The target is a DUF4398 domain-containing protein, possibly a single domain of it, from an unclassified member of Candidatus Tectomicrobia.

Target sequence: MGTKMKKIWVVSFLSVSLGLLGGAPAFAQSCVDFIARMKTAAPGVEDKAAQKDVQEAIVRAEDQLKQFQYVDCVGTAKKALLAAEKK

Our starting design, an 86-residue minibinder: PPITLEELLRILKEKPPKEGIKEVVRLLAENADEMDEIDVYRVIDAMAQLLKDKVEKRGKLEEFREKLIRAPSVNDILAVIERFVQ

Predicted starting complex, target first:
């Protein structure tokens, strides 16, 4: 059983304070999540050059995560995911 | 806003890490809602990077990473940094 009610109460108040920031997850959490999404998306990228770019972005983002460069990590990941989207 | 990314990074660069981080944490707590979101988080990244070696030497690097990753807000992140700056 998660403690969602307790965390929701505190997070809701702080999220209102950060509402101007769009309520997005912190960059560190987003970095972790985006790396996982890149790893899931990479096998489905049909263009070989784009697939290679996604693989290189994974390596770069993982290093940025280890170096506490979370903003850079999210930027690297978002760019790669946009390029890898099918459409 | 009167407080900028460059000013906060300068404080971190020019002061001893413990004093600089404490001052920047206070300034962010007072001003982050008027700053660009990306700039706030770049300052946070810079403070975490400054603490990395000290925290690692104390054997707490993985705890520090997990607490930063799981913190749900800027204020929670600042509390983590202030705790680990000791």

The binder docks through its third and fourth helices. Its Ala48, Gln49, Lys52, Leu61, Phe64, Arg65 and Leu68 surround the target's Phe68, while its Tyr41, Arg42, Asp45 and Ile69 meet the neighboring surface. Every structure and binding outcome here comes from a computer prediction, and none is measured. Each mutant carries swaps in the binder and is compared with the baseline, the best design so far.

Is Ser73 to Thr harmful or helpful? Very harmful, the prediction says, and no reliable docking emerges. The binder's Ser73 lies in a loop without lasting target contact, so the interface offers no explanation.

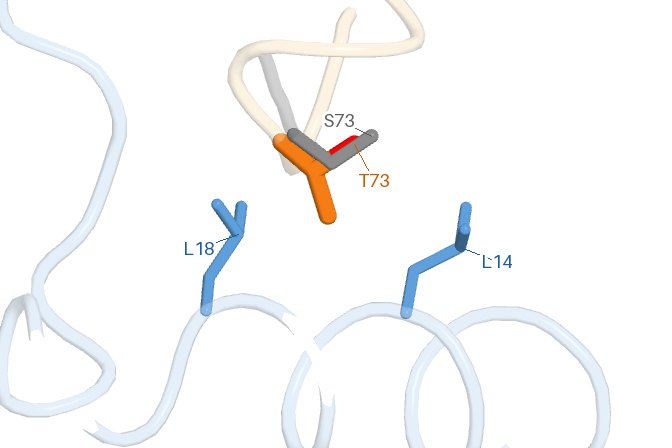
Ser73 to Thr overlaid on the baseline pose near target Leu14 and Leu18, with the old side chain gray, the new one orange and target residues blue. Only one of the repeated predictions is pictured each time, with dashes for its possible hydrogen bonds; the text goes by what most predictions agree on, which may be fewer bonds.

Do Ile38 to Val and Tyr41 to Ile together tend to improve or spoil binding? They are predicted to spoil it badly, leaving the placement uncertain. In the baseline, Ile38 grazes target Phe27 and Val71, and Tyr41 rests against target Ala26 and Phe27. Both replacements are smaller and may fall short, but we cannot separate their effects.

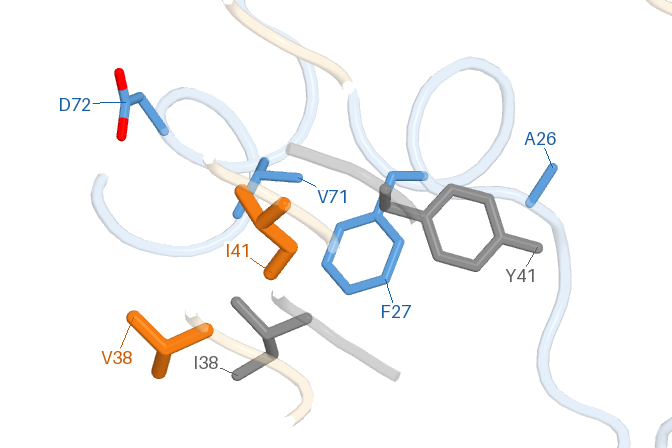
Tyr41 to Ile and Ile38 to Val on the baseline pose, beside target Ala26, Phe27 and Val71.

Does Asp45 to Asn with Phe64 to His raise, lower or preserve binding? It sharply lowers predicted binding, with no dependable pose. Asp45 hydrogen-bonds to the backbone of target Tyr70 and Val71, a job that suits a carboxylate, and Phe64 gives target Phe68 a nonpolar neighbor. Losing the charge or adding polarity could each be responsible.

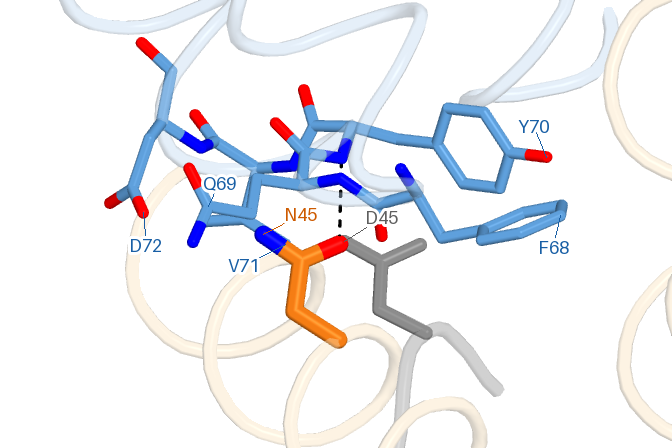
Asp45 to Asn beside target Gln69, Tyr70 and Val71.

Suppose we change Gln49 to Arg: is that an upgrade? No, more of a wash in the model. Arginine gives up the hydrogen bond to the backbone of target Phe68 but lies along target Gln67, Phe68 and Gln69. The broader contact may offset the loss, and the baseline stays.

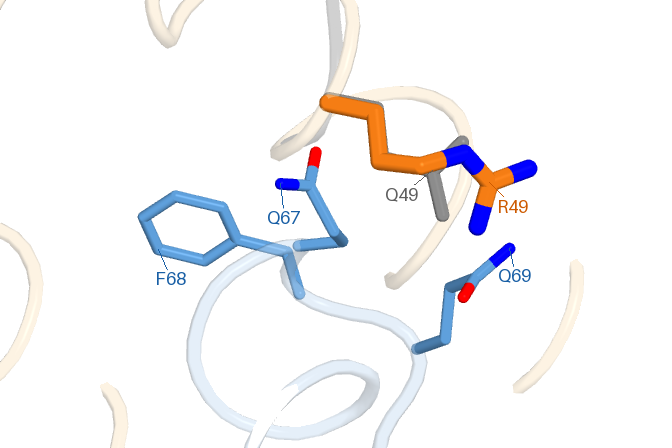
Gln49 to Arg with target Gln67, Phe68 and Gln69.

Is Tyr41 to Asn likely to be harmful? Yes, predicted binding falls steeply and the docking becomes doubtful. With this swap made alone, we can infer that covering target Ala26 and Phe27 takes something like tyrosine's broad ring, which the earlier isoleucine also lacks.

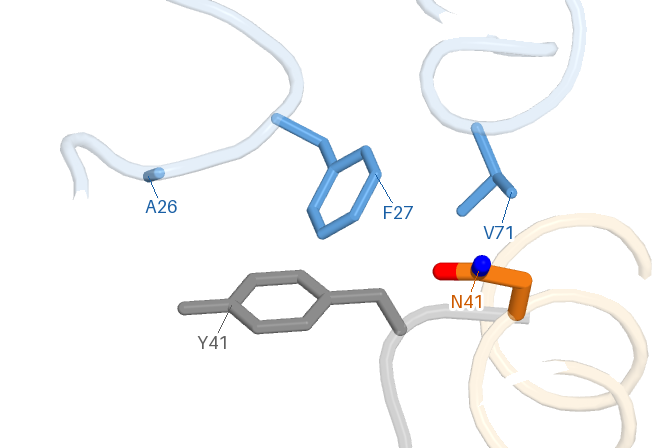
Tyr41 to Asn on the baseline pose, next to target Ala26 and Phe27.

Is a mutant with Ile69 to Thr and Ser73 to Leu a weaker or stronger partner? Far weaker, by prediction, and it cannot be placed with confidence. Threonine would bring a smaller, more polar group to where Ile69 meets target Ala28, Gln29 and Val32. Yet Ser73 has already proved sensitive, so either swap may matter.

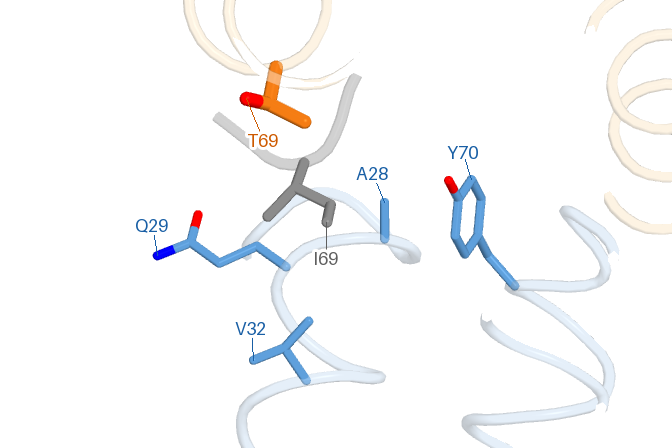
Ile69 to Thr on the baseline pose, facing target Ala28, Gln29 and Val32.

Does Leu61 to Trp hurt or help? It hurts greatly in the model, which finds no trustworthy docking. Leu61 helps enclose target Phe68, and the much bulkier indole probably crowds that pocket.

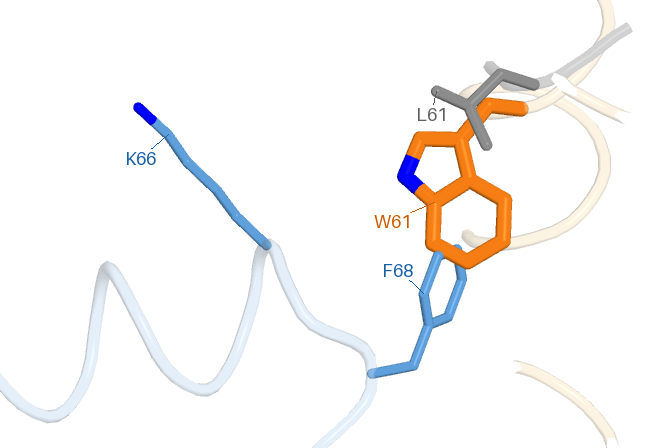
Leu61 to Trp on the baseline pose, near target Lys66 and Phe68.

Would Arg42 to Asn plus Arg65 to His improve binding or spoil it? The pair is expected to spoil it severely. Asn42 still touches target Val71 but loses the salt bridge to target Asp72. His65 stays against target Lys66 and Phe68, trading a hydrogen bond to the Lys66 backbone for one to target Tyr70. The new bond seems poor compensation, though neither swap is tested alone.

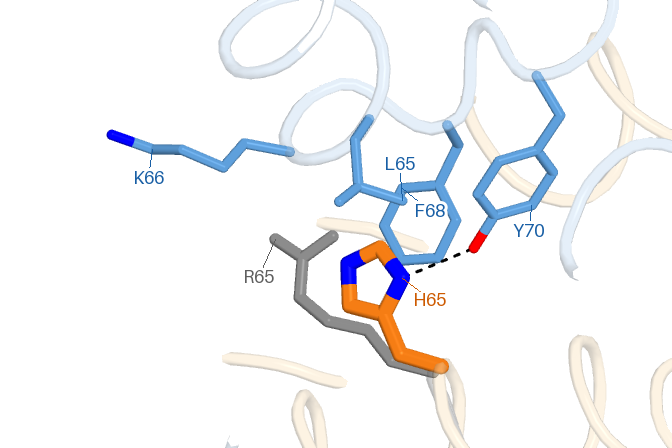
Arg65 to His near target Lys66, Phe68 and Tyr70, with the old binder laid onto the new pose.

Will Ser73 to Lys raise, lower or preserve binding? It lowers the predicted strength drastically, again without a credible pose. Serine has no stable target contact to lose, so this result also goes unexplained.

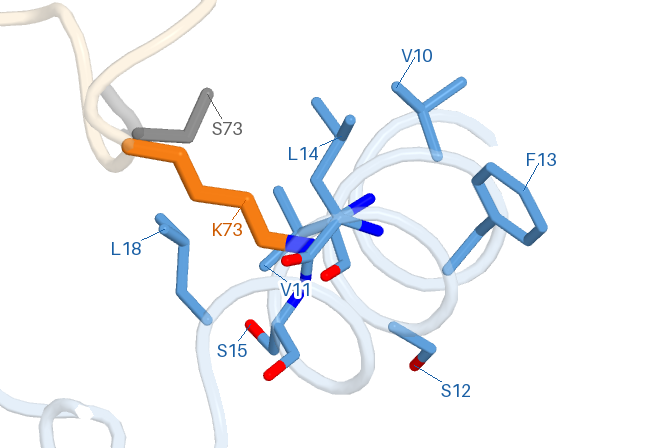
Ser73 to Lys on the baseline pose, near target Phe13, Leu14, Ser15 and Leu18.

Would Ile77 to Gln be an upgrade? Yes, a predicted upgrade, and this mutant becomes the baseline. Isoleucine, on the binder's fifth helix, brushes target Ala26, whereas glutamine brushes target Ala28. Elsewhere, binder Leu68 gains contact with target Tyr70, and binder Gln49 loses its backbone hydrogen bond. A polar group may suit this rim, but such light contacts explain little.

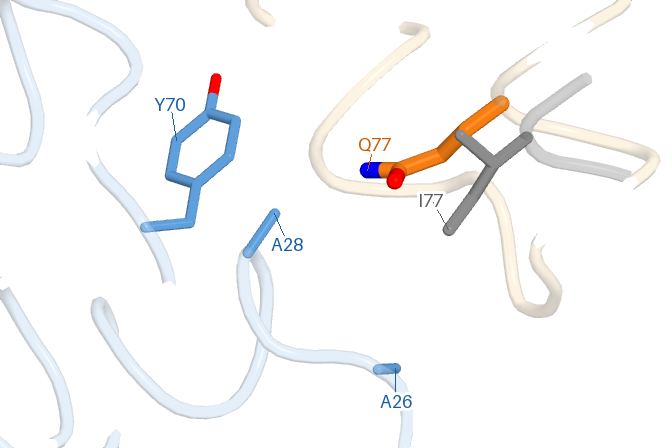
Ile77 to Gln with target Ala26, Ala28 and Tyr70.

Are Asp33 to Glu and Ile38 to Glu together likely to do harm? No, they are computed to be beneficial, and both join Gln77 in the baseline. Position 33 makes no sustained target contact either way, while Glu38 settles against target Phe27 and Val71, which isoleucine only skims. Glutamate's longer reach is a plausible cause, though we cannot exclude a role for Glu33.

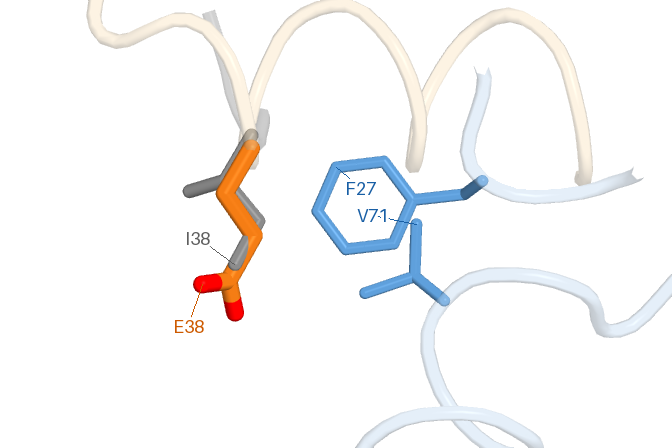
Ile38 to Glu beside target Phe27 and Val71.

Does Leu68 to His make a weaker or stronger partner? A much weaker one, the model suggests, with no convincing placement. The binder's Leu68 lies against the target's Phe68, and a polar imidazole is presumably a poor lining for that greasy pocket.

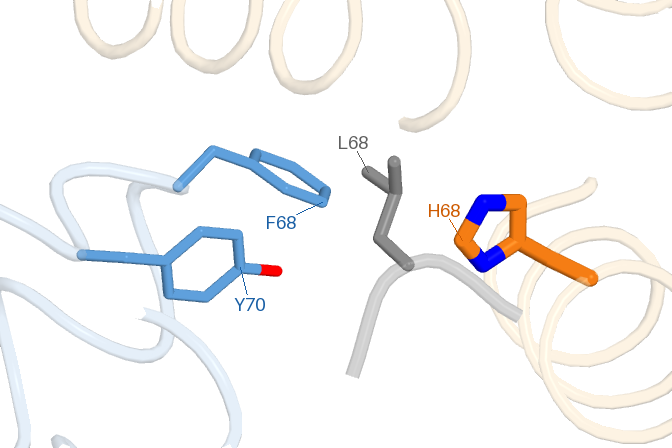
Leu68 to His on the baseline pose, near target Phe68 and Tyr70.

Is Lys52 to Gln with Ile69 to Thr harmful or helpful? Strongly harmful to predicted binding. Gln52 drops lysine's hydrogen bond to target Gln67 and its contact with target Phe68. Ile69 meets target Ala28, Val32 and Tyr70 in this baseline, but Thr69 only grazes Tyr70. The binder also shifts, and its Arg65 no longer rests on target Lys66. Both shorter side chains may contribute.

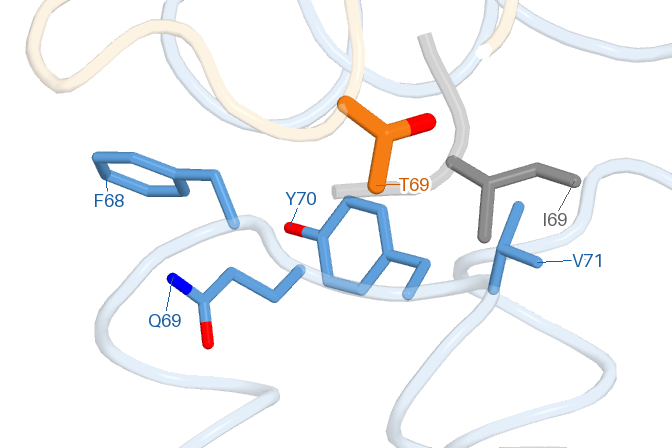
Ile69 to Thr near target Phe68, Gln69, Tyr70 and Val71, with the old binder laid onto the new pose.

Does Glu38 to Asp tend to improve or spoil binding? It tends to spoil it, by prediction. Aspartate keeps the charge but is a methylene shorter, and only skims target Phe27 and Val71, much as isoleucine does. Reach therefore seems to count here, since charge alone is insufficient.

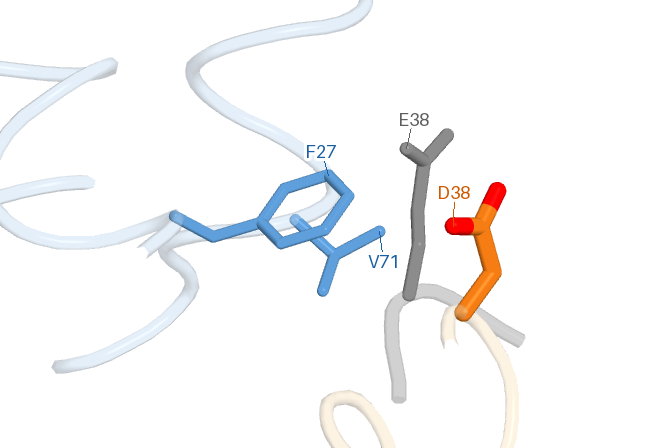
Glu38 to Asp beside target Phe27 and Val71.

With Lys52 to His and Ile69 to Glu, does binding rise, fall or hold? It falls a long way in the model. His52 keeps touching target Phe68 but loses the bond to target Gln67. Glu69 leaves target Ala28 and Tyr70, putting a charge beside the nonpolar target Val32 and Leu65. Binder Arg70 gains a backbone hydrogen bond with target Gln29, while binder Arg65 loses its packing against target Lys66. Either swap could drive the decline.

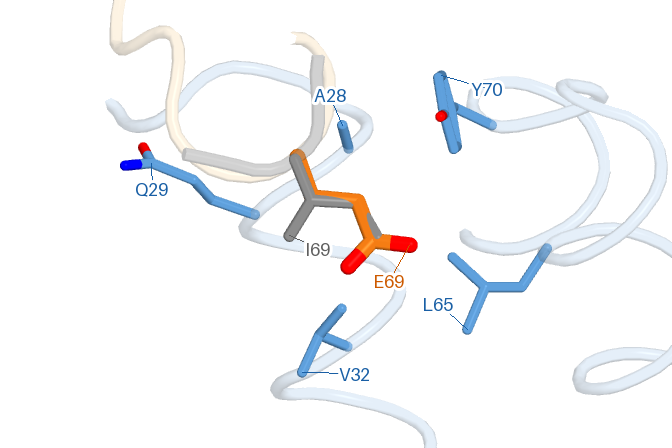
Ile69 to Glu among target Ala28, Val32, Leu65 and Tyr70.

Suppose we combine Ser73 to Thr with Asn75 to Met: an upgrade? No, a large predicted downgrade, with the docking unresolved. Neither original residue holds on to the target, so contacts give us no reason.

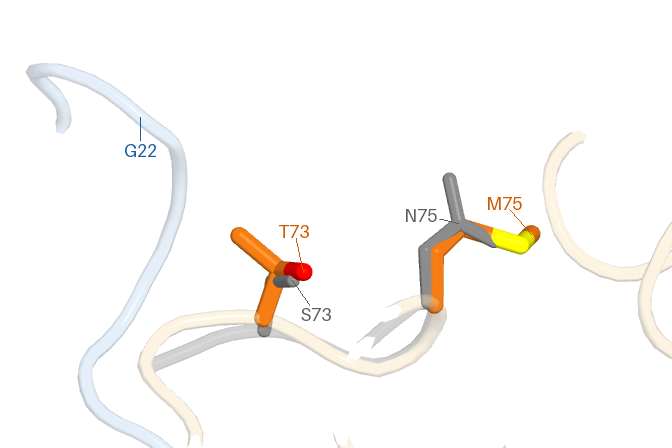
Asn75 to Met and Ser73 to Thr on the baseline pose, near target Gly22.

Is Ser73 to Thr alone likely to harm the current baseline? No, it is predicted to be about neutral, and the baseline stays. The pose shifts, but threonine, like serine, forms no lasting target contact. The same swap fares far worse in the starting design, so its effect seems to depend on context. The preceding mutant's drop now points to Met75 or to the combination.

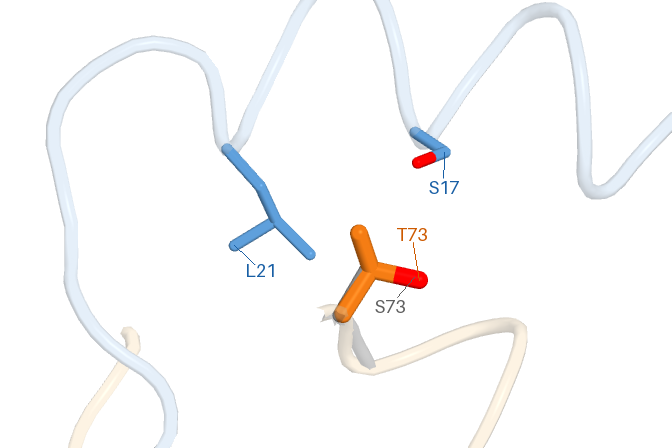
Ser73 to Thr near target Ser17 and Leu21, with the old binder laid onto the new pose.

The best design overall carries Asp33 to Glu, Ile38 to Glu and Ile77 to Gln. It is predicted to bind better than the start, through a confidently modelled interface.

Final sequence: PPITLEELLRILKEKPPKEGIKEVVRLLAENAEEMDEEDVYRVIDAMAQLLKDKVEKRGKLEEFREKLIRAPSVNDQLAVIERFVQ

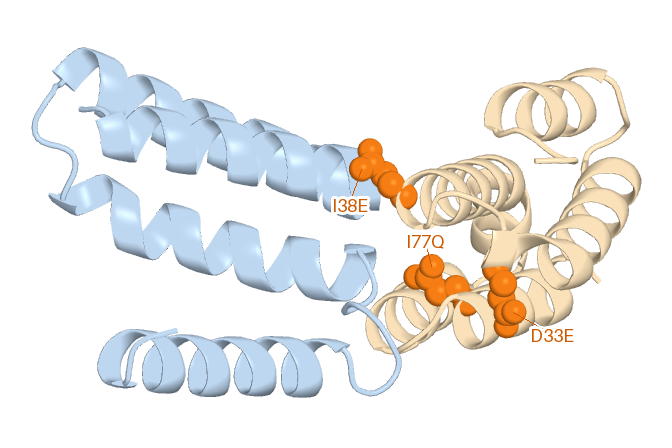
The final complex, with the target pale blue, the binder pale orange and side chains that differ from the start as orange spheres.

So what does this target want? The predictions favor enclosing its Phe68 with the binder's nonpolar Ala48, Leu61, Phe64 and Leu68, flanked by Lys52, Arg65 and either glutamine or arginine at 49. The target's Phe27 appears to want a broad ring at binder position 41 and glutamate's reach at 38, with glutamine favored on the rim at 77.

With less certainty, since they change only in pairs, the predictions favor keeping binder Arg42 for target Asp72, Asp45 for the backbone of target Tyr70 and Val71, Lys52 and Arg65 for their hydrogen bonds, and a nonpolar Ile69 against target Ala28, Val32 and Tyr70. They argue against extra bulk or polarity in the pocket's nonpolar lining, shorter side chains facing target Phe27, and assuming that a binder residue without contacts, such as Ser73, is free to change.